The target was an OmpH family outer membrane protein from Veillonellaceae.

Target sequence: MNMKKLAVAGAMFLAGTFGAMGMADAATGIVNVNAVLSGNAAFQKAGKTVAAEQQKLQKEYNEKSKDMNDADKKALEQKLNQQLAQKENEVMKPIQDKFKAAVEKAAKAKKIDTVVVPGGIIYGTISADLTEDVKANMK

Starting nanobody, numbered sequentially along the chain: QLQLVESGGGLVQAGGSLRLSCTASGSPYEQGWFRQGPGKEREFVASINVKTGITYYVDSVKGRFTISRDNAKNTLYLQMNSLKSEDTAVYYCAARRPPESSILRHWGKGTRVTVSS

The predicted pose of the binder on its target:
Amino acid sequence: MNMKKLAVAGAMFLAGTFGAMGMADAATGIVNVNAVLSGNAAFQKAGKTVAAEQQKLQKEYNEKSKDMNDADKKALEQKLNQQLAQKENEVMKPIQDKFKAAVEKAAKAKKIDTVVVPGGIIYGTISADLTEDVKANMK
Amino acid sequence: QLQLVESGGGLVQAGGSLRLSCTASGSPYEQGWFRQGPGKEREFVASINVKTGITYYVDSVKGRFTISRDNAKNTLYLQMNSLKSEDTAVYYCAARRPPESSILRHWGKGTRVTVSS
């Protein structure tokens, strides 16, 4: 951003240039994803659904694999793993979409440009903790 | 080979607290606690994703039990508060190894928790 550096040094001292300053610095927010999701009823229900599916598929594996050779056992395991992955994606997709929308809404309200998880920051300034706003928006 | 060793079970009065531990000898992707009460099937209690730290709980323990990990010690914990007689069970540490979405769980031998009135 060579032009923006020059504009900040020269043009921003002129009265009436209001928009360019907001574009020079990106505001960063954080969201504690576990705090949001662990308390969310839909997310907890989705987790139970996935756990129940895993148990069902493991029972199917145990029953069908009794007389299989090692190659057939491996093939069955891979097939059932794919079924579990599909179920997990189907159940989690609407929650992921709702979470993304909740974060976007909170970020816009606080004029936050970028949202990260707390563990993703080694150095920098945090403008806002959006965790509680996102929790409220997930309802 | 993944080995899971539970400890911390015992006899405790209703309203009391107990902390279960489970040391793993491998690299689990997900760990959790299951329990089996007298005359009941084994049921899910809580789980934690090792990489993300995201937790799940069965409704009957939510707010009373807390699952956590010490990654440096490869040790899983279950802090159990406000214990009730219906929490009486053998508690099993469980783990899934990579790849993600594996249907296979590995189990510990279990640790007995008895909650007396």

All structures and binding effects here were model predictions, so experiments might show something different.

The first mutant changed the binder from N to Y at position 49 and T to A at position 55, and was likely an improvement. N49 had made no lasting contact, whereas Y49 hydrogen bonded to target E88, plausibly thanks to its longer reach. Position 55 bonded through backbone, which alanine can also do, and its target partners shifted from N34 and Q44 to S38 and Q44. Binder F34 also gained packing against target Q55, and binder I103 against target N81. Both mutations entered the parent sequence, their separate contributions unknown.

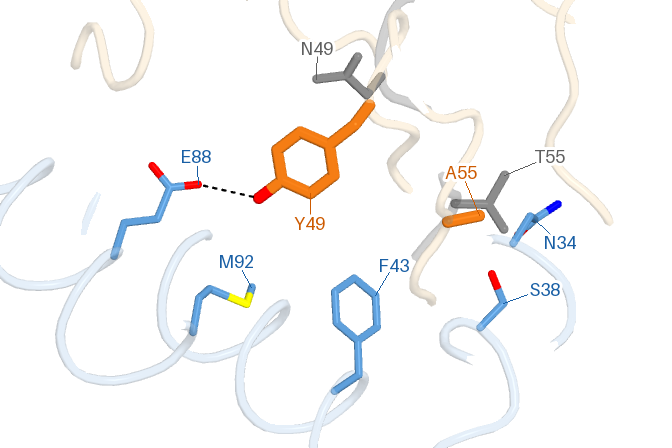
N to Y at position 49 and T to A at position 55, with old side chains gray, new ones orange, and target N34, S38, F43, E88 and M92 blue. In every panel, a dashed line is a polar contact in that particular model; a bond that most other predictions lack is treated as absent in the text.

With G to H at position 53 and S to I at position 102, predicted engagement of the target waned. In the parent, G53 made a backbone hydrogen bond to target N34, and S102 grazed target Q54, E77, N81 and L84. The mutant could not be placed reliably, so crowding by the larger side chains was only a guess.

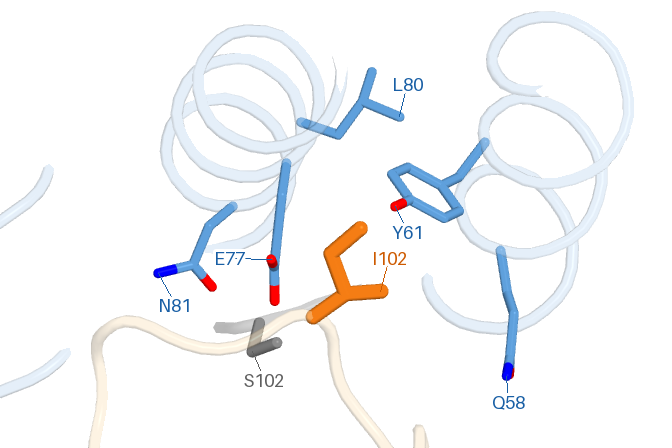
S to I at position 102, near target Y61, E77 and N81.

Given Y to N at position 29 and Y to Q at position 56, modelled binding dropped. Y29 had only brushed target E88, but Y56 had lain against target F43, Q44 and G47. No dependable structure emerged, though glutamine may have been a poor substitute for a flat ring on that helical surface.

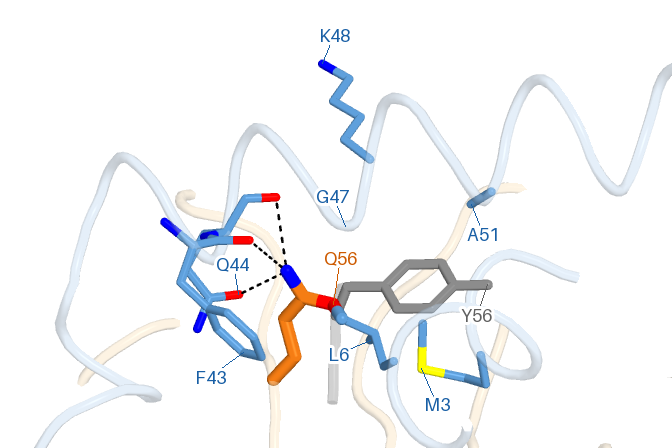
Y to Q at position 56, near target F43, Q44 and G47.

Changing A to S at position 55 and S to I at position 101 was expected to make binding much weaker. S101 had sat against target A85 and hydrogen bonded to target E88. Isoleucine has no hydroxyl for that bond, a possible cost, although the new geometry was uncertain.

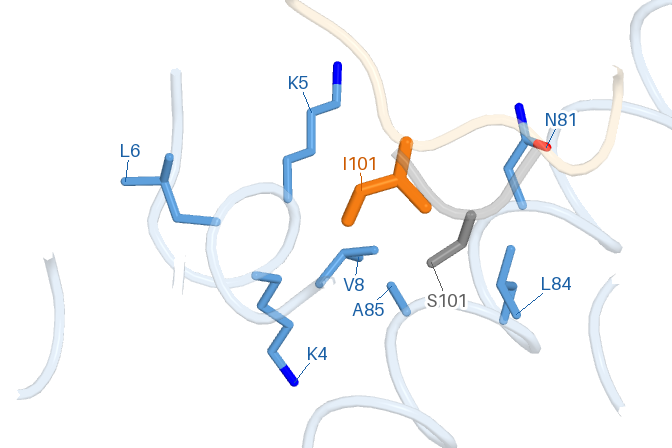
S to I at position 101, near target N81, L84 and A85.

Carrying G to H at position 53 and Y to E at position 56, the modelled complex appeared far less stable than the parent's and had no clear arrangement. Glutamate would have put a charge where the ring had met target F43 and G47, while histidine might have disturbed the backbone bond to target N34.

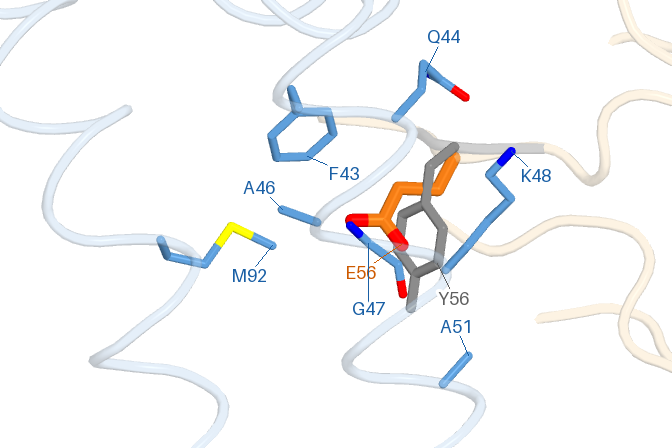
Y to E at position 56, overlaid on the parent's pose beside target F43, G47 and K48.

S to M at position 101 plus S to N at position 102 was likely a setback. Methionine could not reproduce the hydroxyl bond from S101 to target E88, while S102 had only light contacts to lose. Without a trustworthy pose, neither mutation could be singled out.

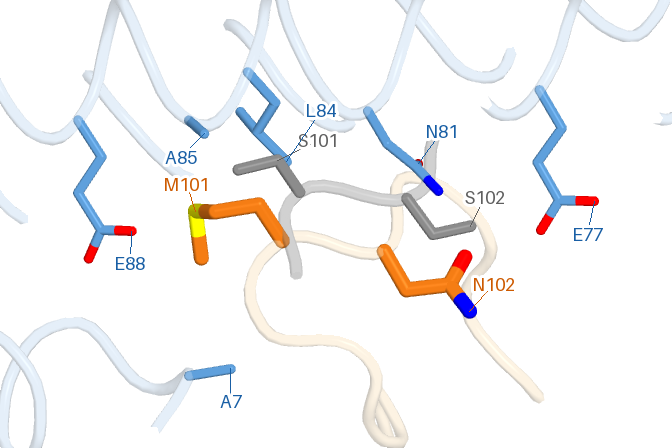
S to M at position 101 and S to N at position 102, near target N81, A85 and E88.

Computed engagement fell sharply for S to T at position 102 with I to W at position 103. I103 had nestled among target L57, Y61, L80, N81 and L84, with backbone hydrogen bonds to target Q54 and N81. Tryptophan may have been too bulky for that largely hydrophobic patch, but its placement remained unresolved.

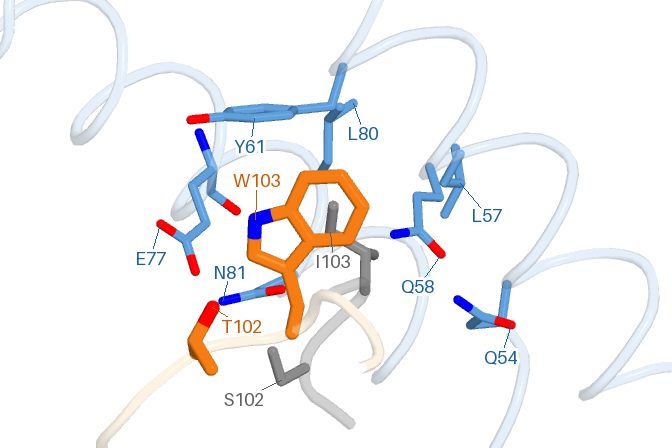
S to T at position 102 and I to W at position 103, overlaid on the parent's pose near target L57, Y61 and L80.

After G to H at position 53 and S to W at position 101, predicted binding dropped steeply. Rings replaced small residues that had bonded to target N34 and E88, and no convincing complex formed. Every mutant with H53 had lost ground, though always alongside another mutation.

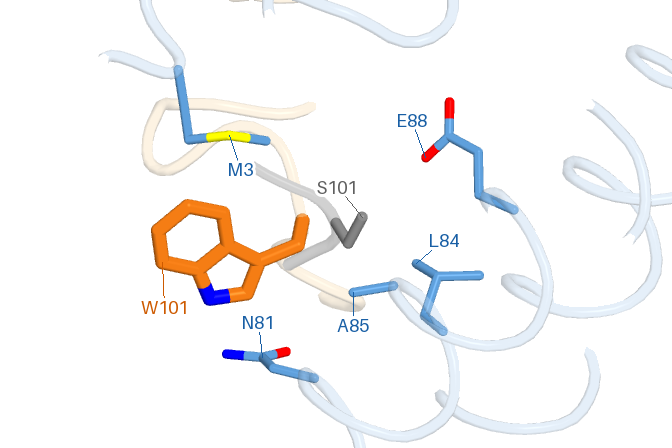
S to W at position 101, near target L84, A85 and E88.

Introducing A to T at position 55 and S to G at position 102 was predicted to weaken binding greatly. The model could not establish whether the backbone bonds from position 55 to target S38 and Q44 survived. Glycine might have loosened the binder's loop, but the contacts offered no clear explanation.

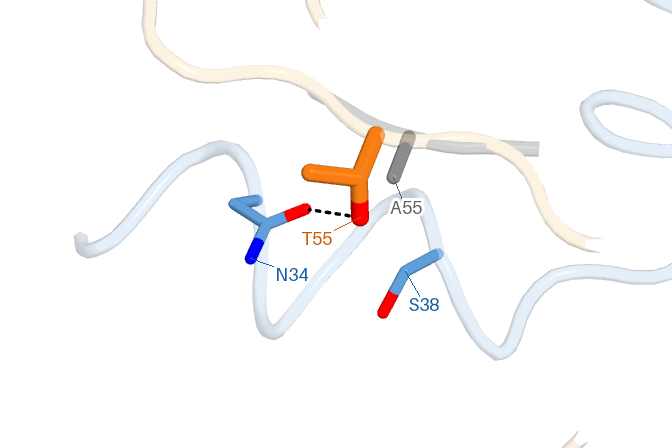
A to T at position 55, beside target N34 and S38.

With A to T at position 55 and R to F at position 105, the computed complex looked far less stable than the parent's. R105 had both hydrogen bonded to and rested against target Q54. Phenylalanine's side chain cannot supply that bond, which may have mattered, although the mutant's pose was unreliable.

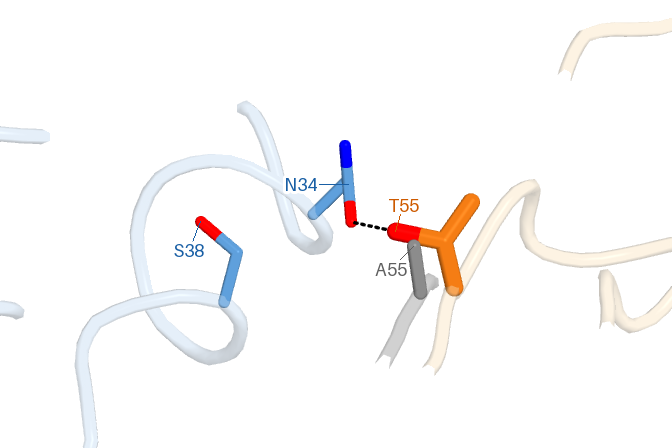
Target N34 and S38 around the change from A to T at position 55.

Y to F at position 29 with Y to S at position 56 was probably a step backward. Phenylalanine kept the ring that had skimmed target E88, while serine removed the one covering target F43, Q44 and G47. Lost packing seemed the likelier cause, with no firm structure to confirm it.

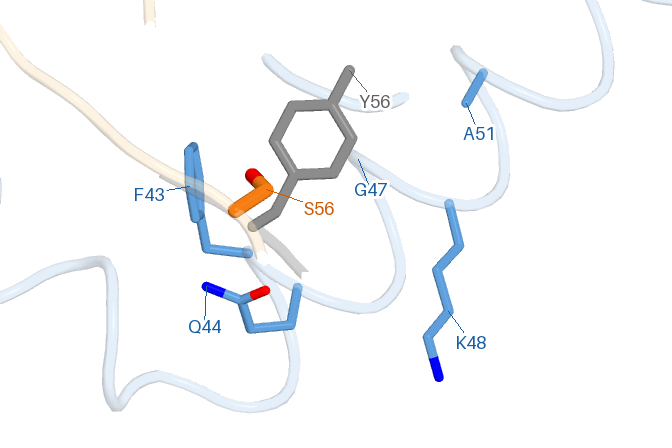
Y to S at position 56, near target F43, Q44 and G47.

Predicted engagement waned markedly with Y to F at position 56 and R to V at position 96. Y56 lost only its hydroxyl, and R96 had made just glancing contact with target Q54, L84 and E88. Positive charge near that glutamate may have helped, but the mutant had no settled pose, and the old contacts hardly explained so large a loss.

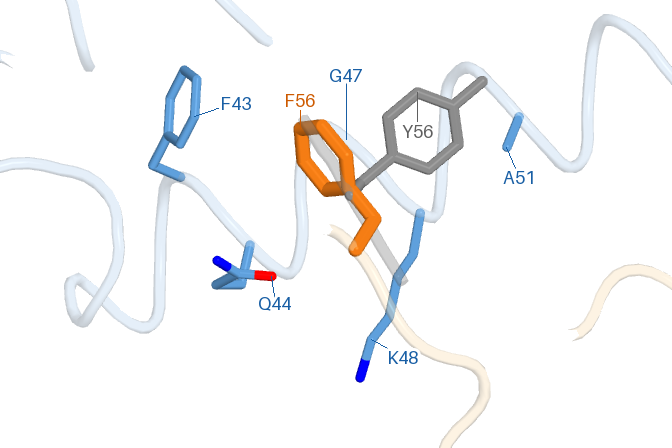
Y to F at position 56, near target F43, G47 and K48.

Given S to N at position 102 and I to V at position 103, modelled binding rose substantially. N102 lightly touched target N81 and L84. V103 kept the backbone bonds to target Q54 and N81 and most of the packing, but no longer reached target Y61. Elsewhere, binder Y49 gained packing with target F43 and binder Y56 with target K48, although binder E30 came near the like charge of target E88. The smaller valine may have let the whole binder seat better, but it was not tested alone, and N102 had earlier lost when paired with M101. Both mutations joined the parent sequence.

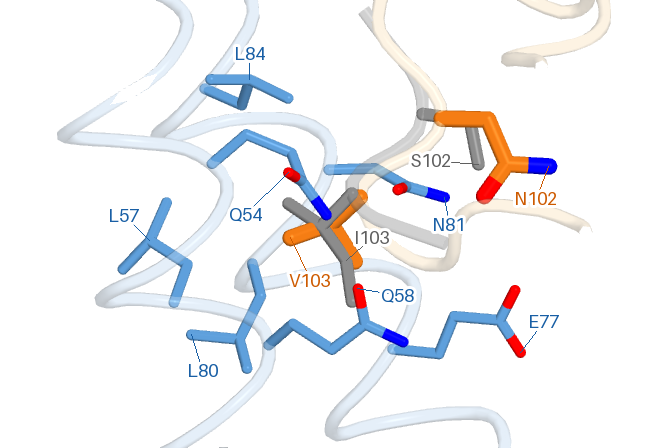
S to N at position 102 and I to V at position 103, among target Q54, L57, L80, N81 and L84.

Adding K to F at position 51 and I to L at position 54 was expected to make binding tighter. Neither residue at position 51 held a steady target contact, and L54 met the same hydrophobic target residues as I54, namely V33, L37 and F43. Binder E30 no longer sat close to target E88, so reduced repulsion may have contributed. This mutant became the parent sequence.

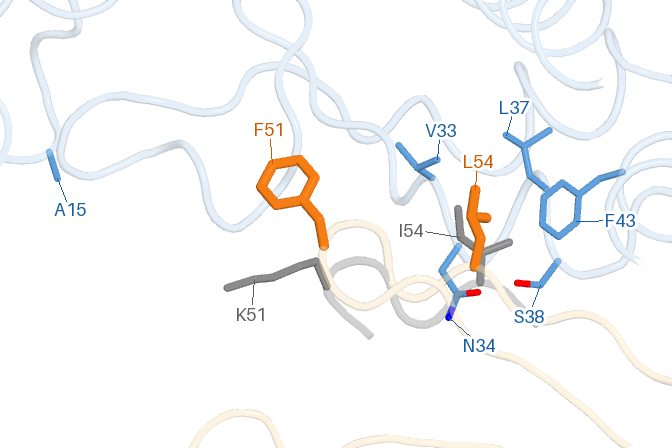
K to F at position 51 and I to L at position 54, with target V33, L37 and F43.

Carrying Y to D at position 56 and V to Y at position 103, the predicted complex appeared much less stable than the parent's. Aspartate removed the ring lying along target F43, Q44, G47 and K48, and tyrosine may have overfilled valine's place among target L57, Q58, L80 and L84. No reliable pose was available to check either idea.

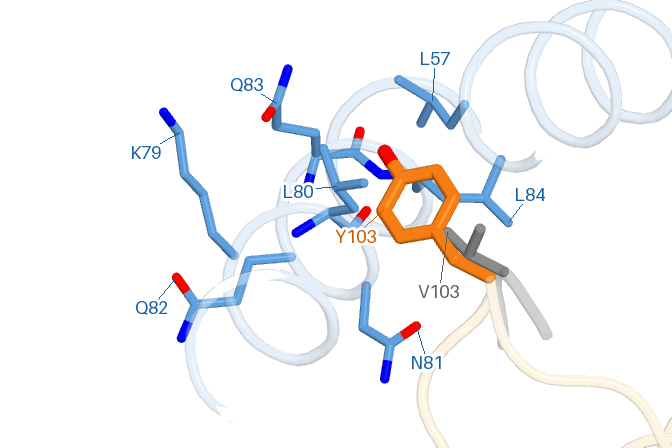
V to Y at position 103, overlaid on the parent's pose near target L57, L80 and L84.

F to S at position 51 with L to I at position 104 was likely a setback. Position 51 still lacked a steady contact, and I104 touched target Y61 and E77 as leucine had. However, binder E41 lost its salt bridge to target K59, and binder P99 and N102 lost their hydrogen bonds to target N81, suggesting a shift in the loop or in the binder's seating.

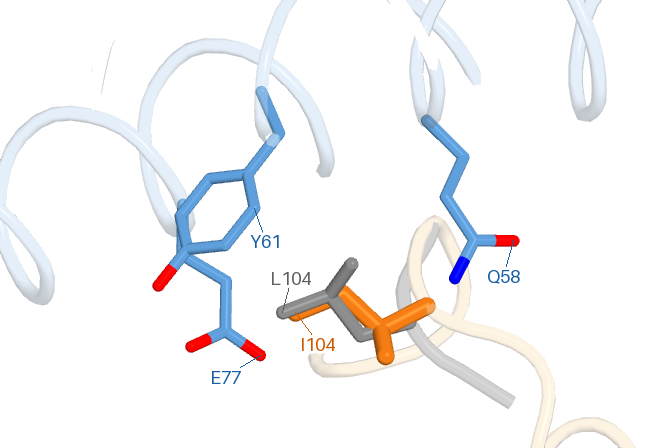
L to I at position 104, near target Q58, Y61 and E77.

With A to T at position 55 and E to R at position 100, computed engagement declined steeply. T55 kept the backbone bonds and added hydrogen bonds to target N34 and S38. Where E100 had grazed target E77 and N81, R100 formed a salt bridge with target E88 and a hydrogen bond to target N89. Binder S101 also gained contacts with target L84, A85 and E88. But binder Y49 lost its packing against target F43, E88 and M92, which may have outweighed all those gains.

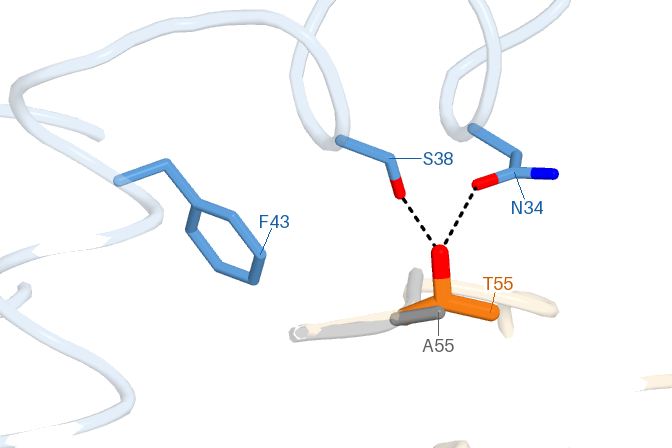
A to T at position 55, near target N34, S38 and F43.

Given L to I at position 54 and L to F at position 104, predicted binding fell a long way, leaving no credible pose. L54 had contacted target V33, L37 and F43, as isoleucine had in earlier parents. That cast more suspicion on the larger F104 beside target Y61 and E77, though it was never isolated.

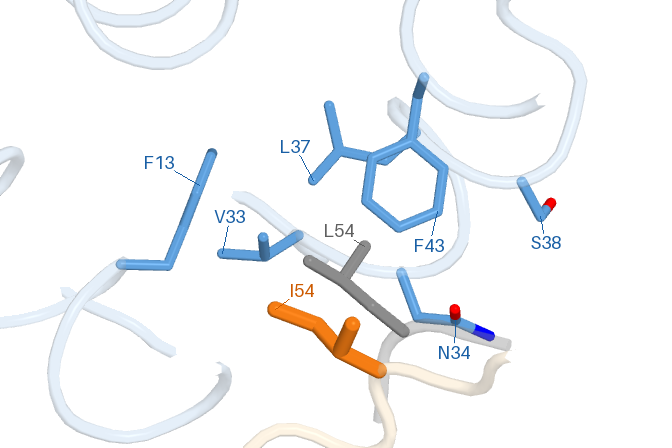
L to I at position 54, near target V33, L37 and F43.

The best design overall carried Y49, F51, L54, A55, N102 and V103, and was predicted to bind far better than the starting nanobody, with a confidently modelled interface.

Final sequence: QLQLVESGGGLVQAGGSLRLSCTASGSPYEQGWFRQGPGKEREFVASIYVFTGLAYYVDSVKGRFTISRDNAKNTLYLQMNSLKSEDTAVYYCAARRPPESNVLRHWGKGTRVTVSS

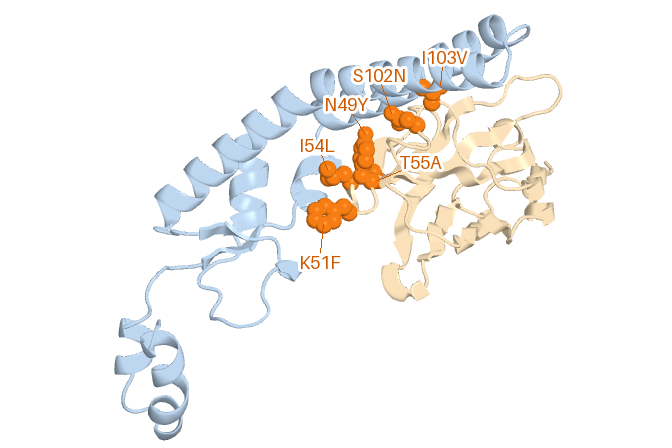
The whole final complex, with the target pale blue, the binder pale orange and side chains that differ from the start as orange spheres.

Overall, the predictions favored a binder that covered the hydrophobic patches on this target's helices with closely fitted side chains. Aliphatic L54 met target V33, L37 and F43, while the Y56 ring lay along target F43, Q44, G47 and K48. Y49 combined packing against target F43 and M92 with a hydrogen bond to target E88. In the long loop, compact V103 sat among target L57, L80 and L84, with L104 against target Y61.

The favored polar contacts included backbone bonds from binder A55 and Y57 to target Q44, and hydrogen bonds from binder N102 to target N81 and binder R105 to target Q54. Binder E41, D59 and R96 supplied opposite charges for target K59, K48 and E88, respectively.

The predictions disfavored mutants that replaced binder Y56, R96 or R105, enlarged G53 or A55, or put bulky side chains at positions 100 to 104, and extra hydrogen bonds did not appear to repay lost aromatic packing. Because the mutations all came in pairs, each preference at a single position remained an inference.